# A nanobody against a Bacillales acylphosphatase

The target is an acylphosphatase from Bacillales, a small enzyme that hydrolyzes acyl phosphates. Its site centers on one face of a helix, with neighboring strands at the edge.

Target sequence: MVRYHILVTGKVQGVGFRRFTQKQAVNLKIVGWVRNKLDGTVEIEAEGKPQNMNDFITLLWQGPLRAVVDQVQSQPIRGLKGYRRFVIKRNG

Starting nanobody (VHH): QVQLQESGGGLVQAGGSLRLSCAASGSVSSTDPRTWYRQAPGKQREWVATMLSDGSAIYASSVEGRFTLSRDNAKNTVYLQMNSLKPEDTAVYYCNLLKDGRQYWGQGTQVTVSS

The predicted pose of the binder on its target:
């Protein structure tokens, strides 16, 4: 199990990105959360098996059809938070 | 530490076929996801197809039914079989690999489809 903090920049809000992220996380057994930030980015915290995390981050670079993803900044985090599901959080 | 080499591009008549190869070397696993992108002059880079770790493939709607991904795990190589090519498929095709949160890119291979 690995844990990542992920920031997605580009045309990524208002394009179905959070729903896309949740769908991919469920399919890949990734737990954590996603939210829109006030600066126009999408923020994610994710936990899962390393192989599934690679697939997950790969799909974030694609994004949903209407998105334009400029960058996916991923940072490994030491230790697990122990999330039990993947949720869409309130905007921050 | 990860190197990608695309090959198989060229000039082809509309309706023709090409097979692109993306060979990976260095610290790679056959299960590291491999993605093809393309970029035509004056346009943004476009996602084409992704091979996920379990060997399943997903395709952009513009190429589904015409393009097919496959892989040879022994050679750490992913292939893109491109059939029924159209002038709109003209682009530089780039291979991408994601490992441990990082992307690696090849140099690209030119595909030109004449009408």
């Amino acid at each position: 199990m690995v844990r990542y903090h992920i920031l997605v920049t580009g045309k990524v809000q208002g394009v179905g990105f959070r729903r896309f992220t949740q769908k991919q996380a469920v399919n890949l057994k990734i737990v954590g959360w996603v939210r829109n930030k006030l600066d126009g980015t999408v923020e994610i915290e994710a936990e899962g098996k390393p192989q599934n995390m690679n697939d997950f981050i790969t799909l974030l670079w694609q994004g949903p059809l209407r998105a334009v993803v400029d960058q996916v900044q991923s940072q490994p985090i030491r230790g697990l938070k122990g999330y039990r599901r993947f949720v869409i959080k309130r905007n921050g | 530490q990860v190197q990608l080499q695309e090959s198989g591009g060229g000039l082809v008549q509309a309706g023709g076929s090409l097979r692109l190869s993306c060979a990976a070397s260095g610290s790679v696993s056959s299960t590291d996801p491999r993605t093809w992108y393309r970029q035509a002059p004056g346009k943004q880079r476009e996602w084409v197809a992704t091979m996920l770790s379990d060997g399943s493939a997903i395709y952009a709607s513009s190429v589904e039914g015409r393009f097919t991904l496959s892989r040879d795990n022994a050679k750490n190589t992913v292939y893109l079989q491109m059939n029924s090519l159209k002038p709109e498929d003209t682009a530089v095709y780039y291979c991408n690999l994601l490992k441990d949160g990082r992307q690696y890119w090849g140099q690209g291979t030119q595909v030109t489809v004449s009408s």

All structures and binding changes here are computed, and none is confirmed by measurement. Numbering runs sequentially along each chain, without an antibody scheme. Mutations are always in the binder, and each candidate is made from and compared with the baseline, the best design so far.

## The loops over the helix

Problem: The binder's Thr50 grazes target Thr58, Ser53 hydrogen-bonds to target Gln51 and Asp55, and Leu98 rests on target Asn54 and Ile57. What does Thr50Ser + Ser53Asp + Leu98Met do?

Solution: It is predicted to weaken binding greatly, and no reliable pose emerges. Asp53 may repel target Asp55, though the three mutations cannot be separated.

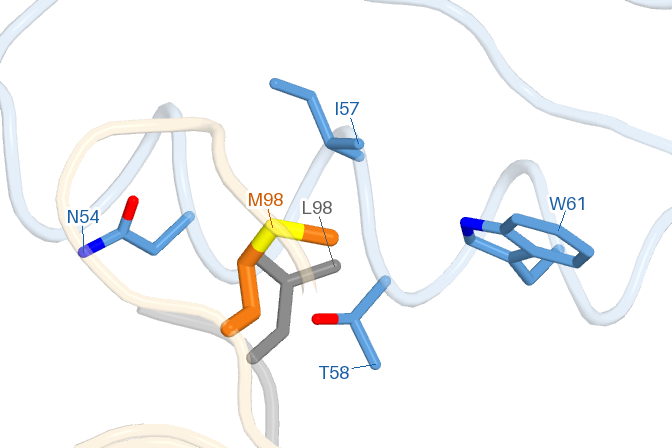
Leu98Met is shown near target Asn54, Ile57, Thr58 and Trp61, with the old side chain gray, the new one orange and target residues blue. These views use one predicted model apiece and draw its polar contacts as dashes; only those that persist from model to model count as bonds in the text.

Problem: In CDR2, Leu52 lies against target Asp55 and Leu59. How does Leu52Tyr fare?

Solution: Computed binding goes down sharply. With no trustworthy pose, there are no contacts to explain why.

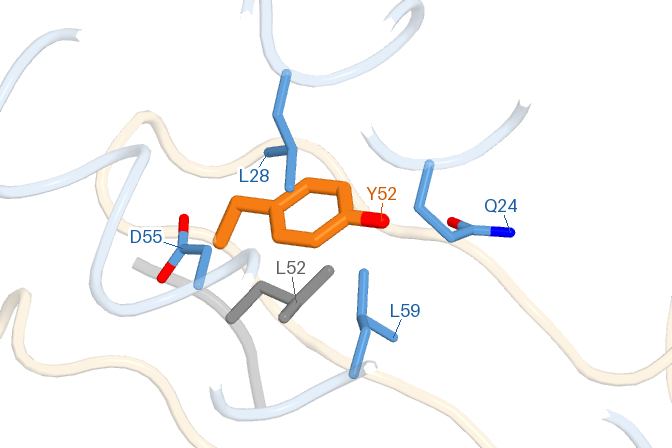
Leu52Tyr is shown with target Gln24, Leu28, Asp55 and Leu59.

Problem: Thr31, in CDR1, only brushes target Gln51. What follows from Thr31Ser?

Solution: The mutation is predicted to be very harmful, leaving the binder's placement uncertain. So faint a contact does not explain the cost of losing one methyl group.

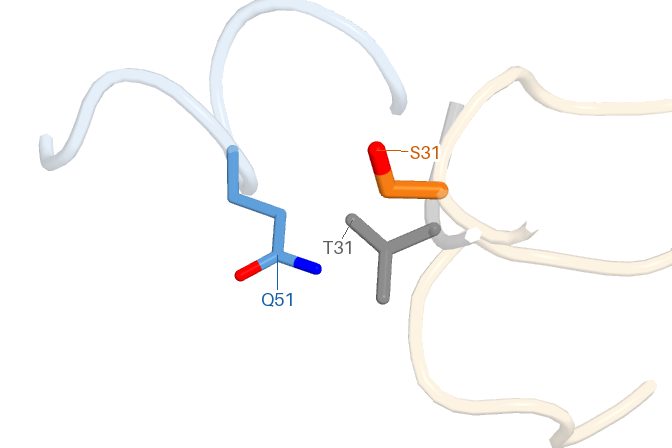
Thr31Ser appears beside target Gln51.

Problem: Pro33 sits on target Asn54, Asp55 and Thr58, Thr50 skims target Thr58, and Leu98 meets target Asn54 and Ile57. What about Pro33Lys + Thr50Met + Leu98Ala?

Solution: The combination is predicted to be strongly deleterious, with no dependable pose. Lysine may crowd the helix while alanine covers less of it, but neither effect is isolated.

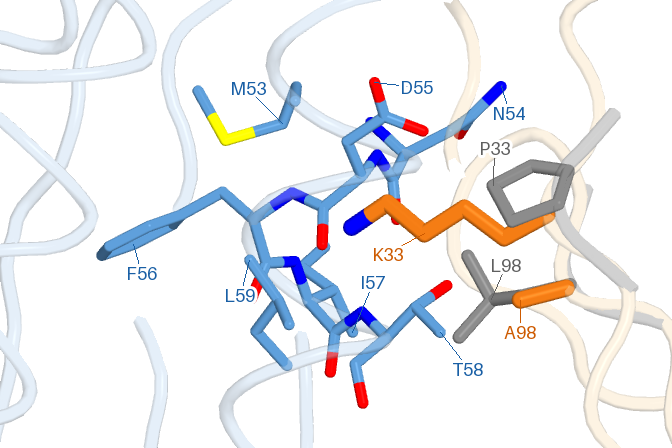
Pro33Lys and Leu98Ala are overlaid on the earlier pose, along target Met53 to Leu59.

## CDR3, from target Trp61 to Asn54

Problem: The binder's Gln103 leans on target Trp61. What is the effect of Gln103Ala?

Solution: It is predicted to strengthen binding and joins the baseline. Alanine still touches Trp61, and the framework gains contacts: Tyr37 hydrogen-bonds to the backbone of target Trp61 and Gln62, and Gln44 meets target Val68. A shorter side chain probably lets the framework settle closer.

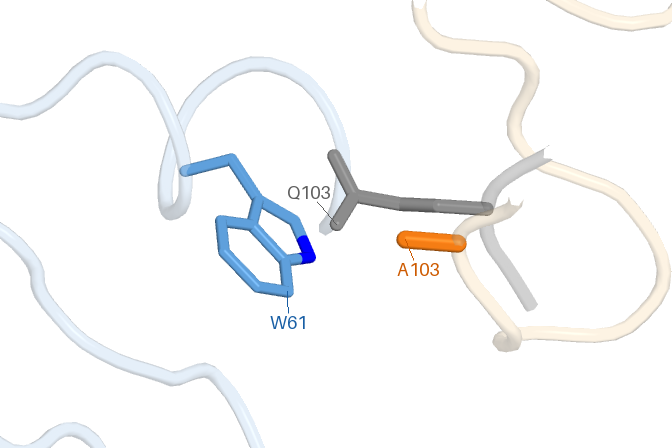
Gln103Ala is drawn against target Trp61.

Problem: Ser53 contacts target Gln51 and Asp55, Leu98 covers target Asn54, Ile57 and Thr58, and Lys99 grazes target Asn54. How does Ser53Arg + Leu98Phe + Lys99Arg compare?

Solution: Computed binding goes far down, and no convincing pose remains. Arg53 or Phe98 may be too bulky against the helix, though no single mutation can be blamed.

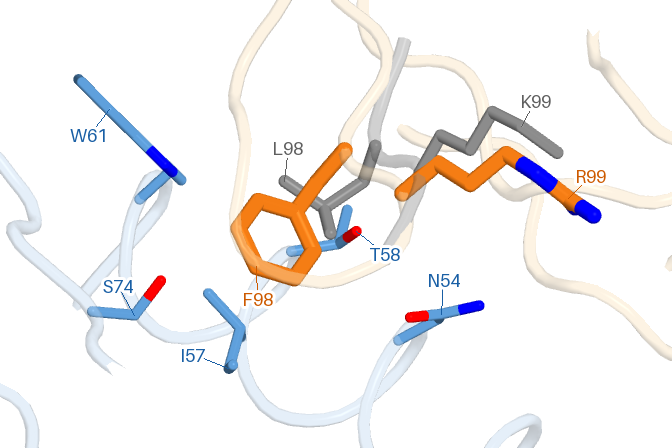
Leu98Phe and Lys99Arg are shown with target Asn54, Ile57, Thr58, Trp61 and Ser74.

## CDR2 and the CDR3 tip

Problem: With Ala103 in place, Leu52 rests on target Asp55. What does Leu52Tyr do here?

Solution: It is predicted to weaken binding severely. The pose shifts, and Tyr52 finds no stable contact. Gone are the Tyr37 bond to target Trp61, Gln44 packing on target Val68 and Ser53 packing on target Gln51. The ring seems poorly accommodated in this background.

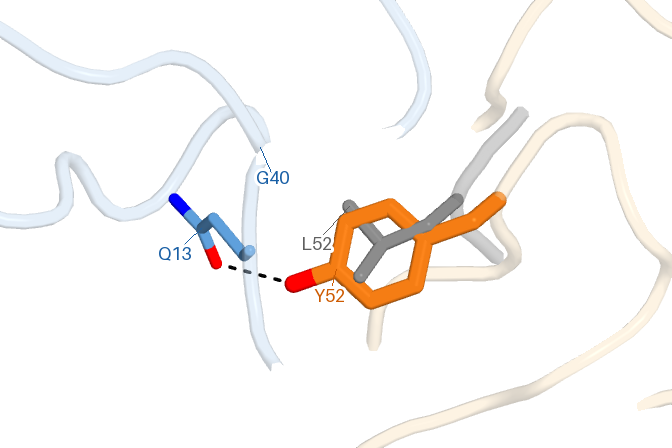
Leu52Tyr is shown near target Gln13 and Gly40, with the old binder overlaid on the new pose.

Problem: Ser53 touches target Gln51 and hydrogen-bonds to target Asp55 through both side chain and backbone. What comes of Ser53Glu?

Solution: This is predicted to be highly deleterious, and the pose is unresolved. Glutamate removes a small hydrogen-bond donor and probably sets a negative charge beside Asp55.

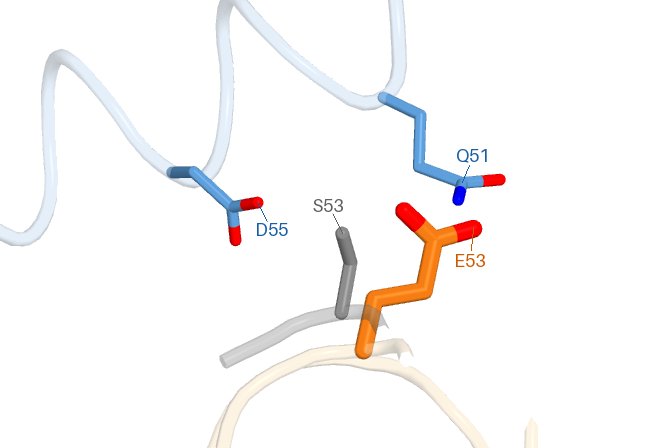
Ser53Glu is laid onto the earlier pose beside target Gln51 and Asp55.

Problem: Ser53 bonds to target Asp55, the Gly101 backbone bonds to target Asn54 and Ser74, and Arg102 brushes target Ser74. How does Ser53Gly + Gly101Tyr + Arg102Tyr perform?

Solution: The set is predicted to be harmful. Tyr101 keeps the backbone bonds and adds packing on target Tyr4, Met53, Asn54 and Ile57, but Gly53 retains only its backbone bond and Tyr102 has no lasting contact. Asp100 loses backbone bonds to target Tyr4 and Asn54, and Leu98 leaves target Thr58. Together, these losses seem to outweigh the added packing.

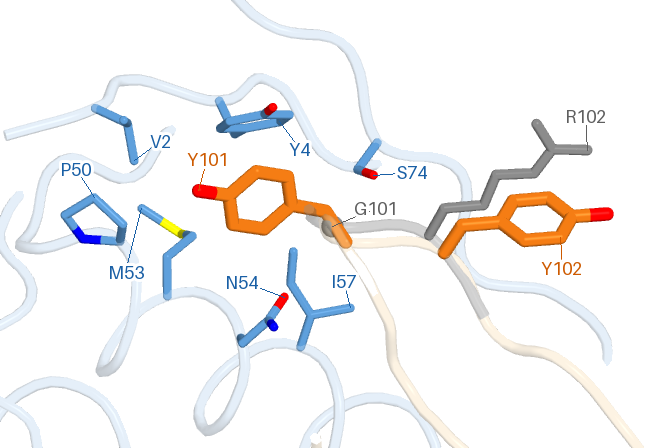
Gly101Tyr and Arg102Tyr appear with target residues including Tyr4, Met53, Asn54, Ile57 and Ser74.

Problem: Thr50 skims target Thr58, Leu52 meets target Asp55, and Gly101 bonds to target Asn54 and Ser74. What results from Thr50Lys + Leu52Met + Gly101Asp?

Solution: Computed binding goes down steeply, with no credible pose. Burying new charges could be costly, but the cause is unresolved.

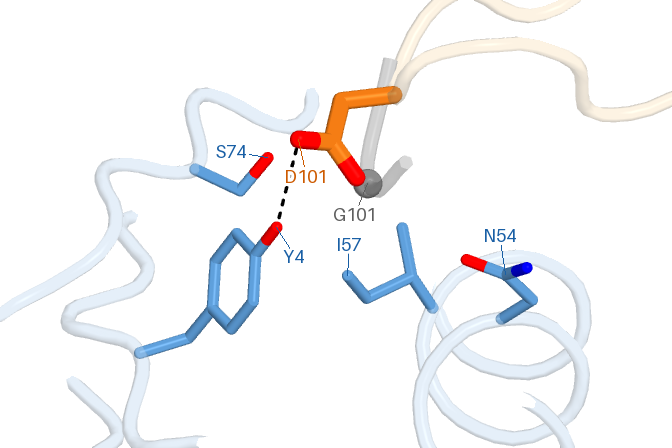
Gly101Asp is drawn with target Tyr4, Asn54, Ile57 and Ser74.

## Around target Thr58

Problem: Pro33 lies on target Asn54, Asp55 and Thr58. What does Pro33Ile bring?

Solution: It is predicted to be very harmful, and the binder finds no clear placement. Proline's compact ring may both fit the helix and shape CDR1, which would also agree with the earlier lysine result.

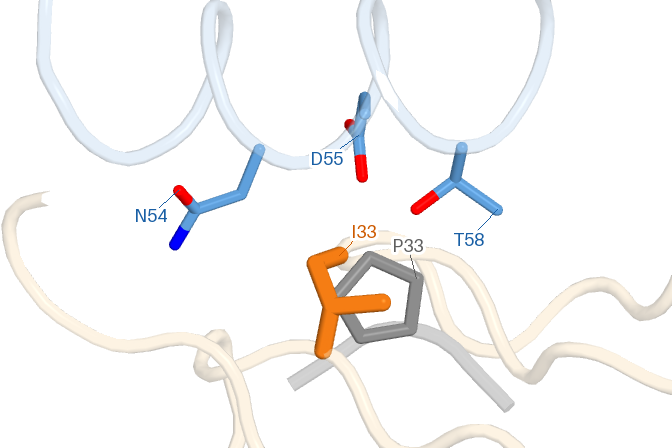
Pro33Ile is shown by target Asn54, Asp55 and Thr58.

Problem: Leu98 covers target Asn54, Ile57 and Thr58. How does Leu98Val fare?

Solution: It is predicted to be beneficial and is carried forward. Valine keeps all three contacts, although Thr31 stops packing on target Gln51 and Pro33 on target Asp55. The contacts do not explain the gain; a shorter, branched side chain may simply fit more comfortably.

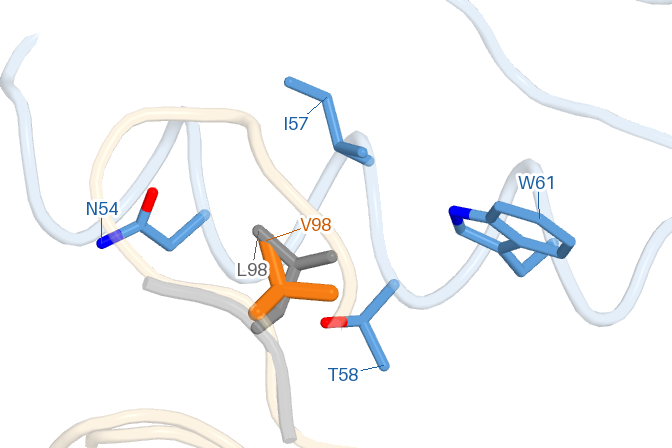
Leu98Val appears with target Asn54, Ile57, Thr58 and Trp61.

Problem: Thr50 now lightly touches target Thr58 and Gln62. What happens with Thr50Tyr?

Solution: Computed binding goes down by a wide margin. Yet tyrosine packs against target Leu59 and Gln62 and hydrogen-bonds to the latter. Its bulk may strain the fit, a cost these contacts do not reveal.

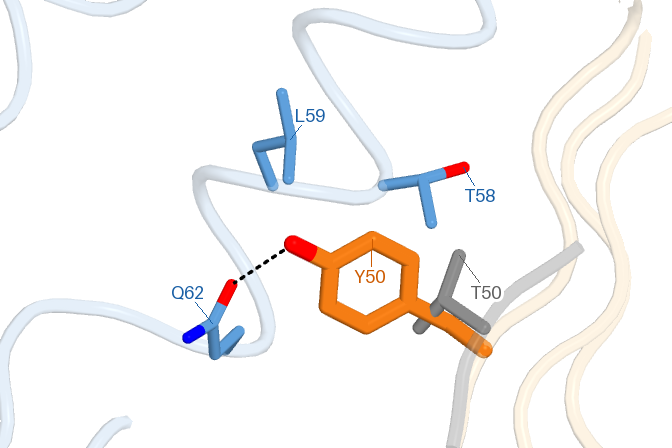
Thr50Tyr is drawn near target Thr58, Leu59 and Gln62.

## The helix and the Ser74 strand

Problem: Leu52 rests on target Asp55, Ser56 has no stable target contact, and Arg102 grazes target Ser74. What does Leu52Tyr + Ser56Arg + Arg102Gln do?

Solution: The trio is predicted to strengthen binding and enters the baseline. Tyr52 lies on target Asp55 and Leu59, Gln102 hydrogen-bonds to the side chain and backbone of target Ser74, and Thr31 regains target Gln51. Arg56 makes no steady contact. No mutation can take sole credit. Since Leu52Tyr alone was unfavorable twice, it may depend on Val98 or its two companions, or be offset by them.

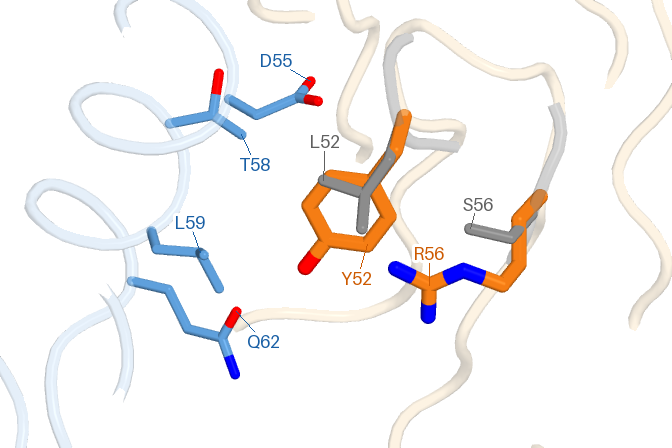
Leu52Tyr and Ser56Arg are shown with target Asp55, Thr58, Leu59 and Gln62.

Problem: Thr50 has only a glancing contact with target Thr58. How does Thr50Ile compare?

Solution: It is predicted to be deleterious, although isoleucine reaches target Gln62 and binder Tyr37 bonds to the backbone of target Trp61. As with tyrosine, extra contact does not pay, suggesting that this position suits a small side chain.

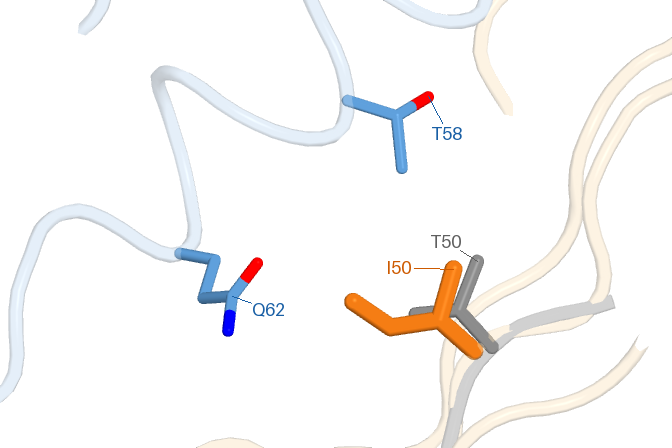
Thr50Ile appears beside target Thr58 and Gln62.

Problem: Val98 sits against target Asn54, Ile57 and Thr58. What is the effect of Val98Ala?

Solution: Computed binding goes down. Alanine hardly reaches those residues. The Gly101 bond to target Asn54, one Gln102 bond to target Ser74 and Thr31 packing on target Gln51 also disappear. Alanine is probably too small to brace CDR3 against the helix.

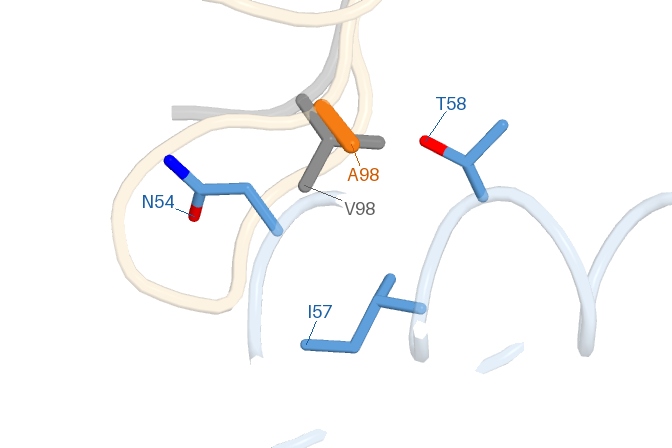
Val98Ala is drawn with target Asn54, Ile57 and Thr58.

## What this target wants from a binder

The best design carries Leu52Tyr + Ser56Arg + Leu98Val + Arg102Gln + Gln103Ala. It is predicted to bind far more strongly than the starting nanobody, and its interface is modelled with confidence.

Final sequence: QVQLQESGGGLVQAGGSLRLSCAASGSVSSTDPRTWYRQAPGKQREWVATMYSDGRAIYASSVEGRFTLSRDNAKNTVYLQMNSLKPEDTAVYYCNLVKDGQAYWGQGTQVTVSS

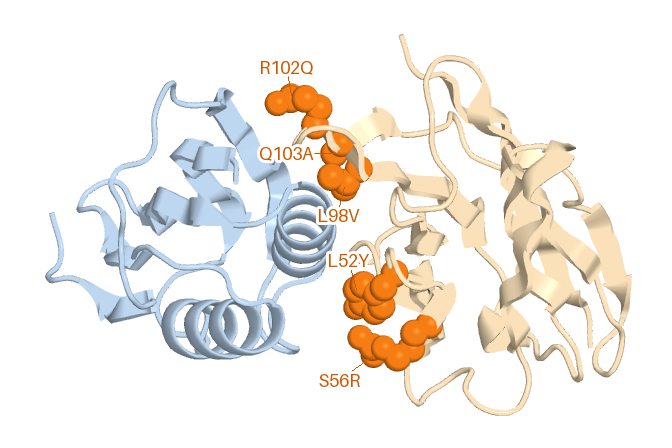
The final complex shows the target in pale blue, the binder in pale orange and the side chains that differ from the start as orange spheres.

The predictions favor compact side chains against the target helix: Pro33 on Asn54 and Thr58, Val98 on Asn54, Ile57 and Thr58, and Ala103 on Trp61. They also favor keeping the binder's hydroxyls, with Ser53 bonding to target Asp55, Thr31 bonding to target Gln51, and Thr50 left unchanged.

At the strands, the favored design uses the backbone of Asp100 and Gly101 to reach target Tyr4 and Ser74, with Gln102 also bonding to Ser74. Its framework contributes too: Trp105 covers target Trp61, Tyr37 and Trp47 meet target Gln62, and Gln44 and Arg45 reach target Val68 and Val69. Tyr52, over target Asp55 and Leu59, is supported only in the final combination.

The predictions argue against an acidic residue at binder position 53, larger side chains at 33 or 50, and trimming 98 to alanine. On this surface, added contacts alone are a poor guide to predicted binding.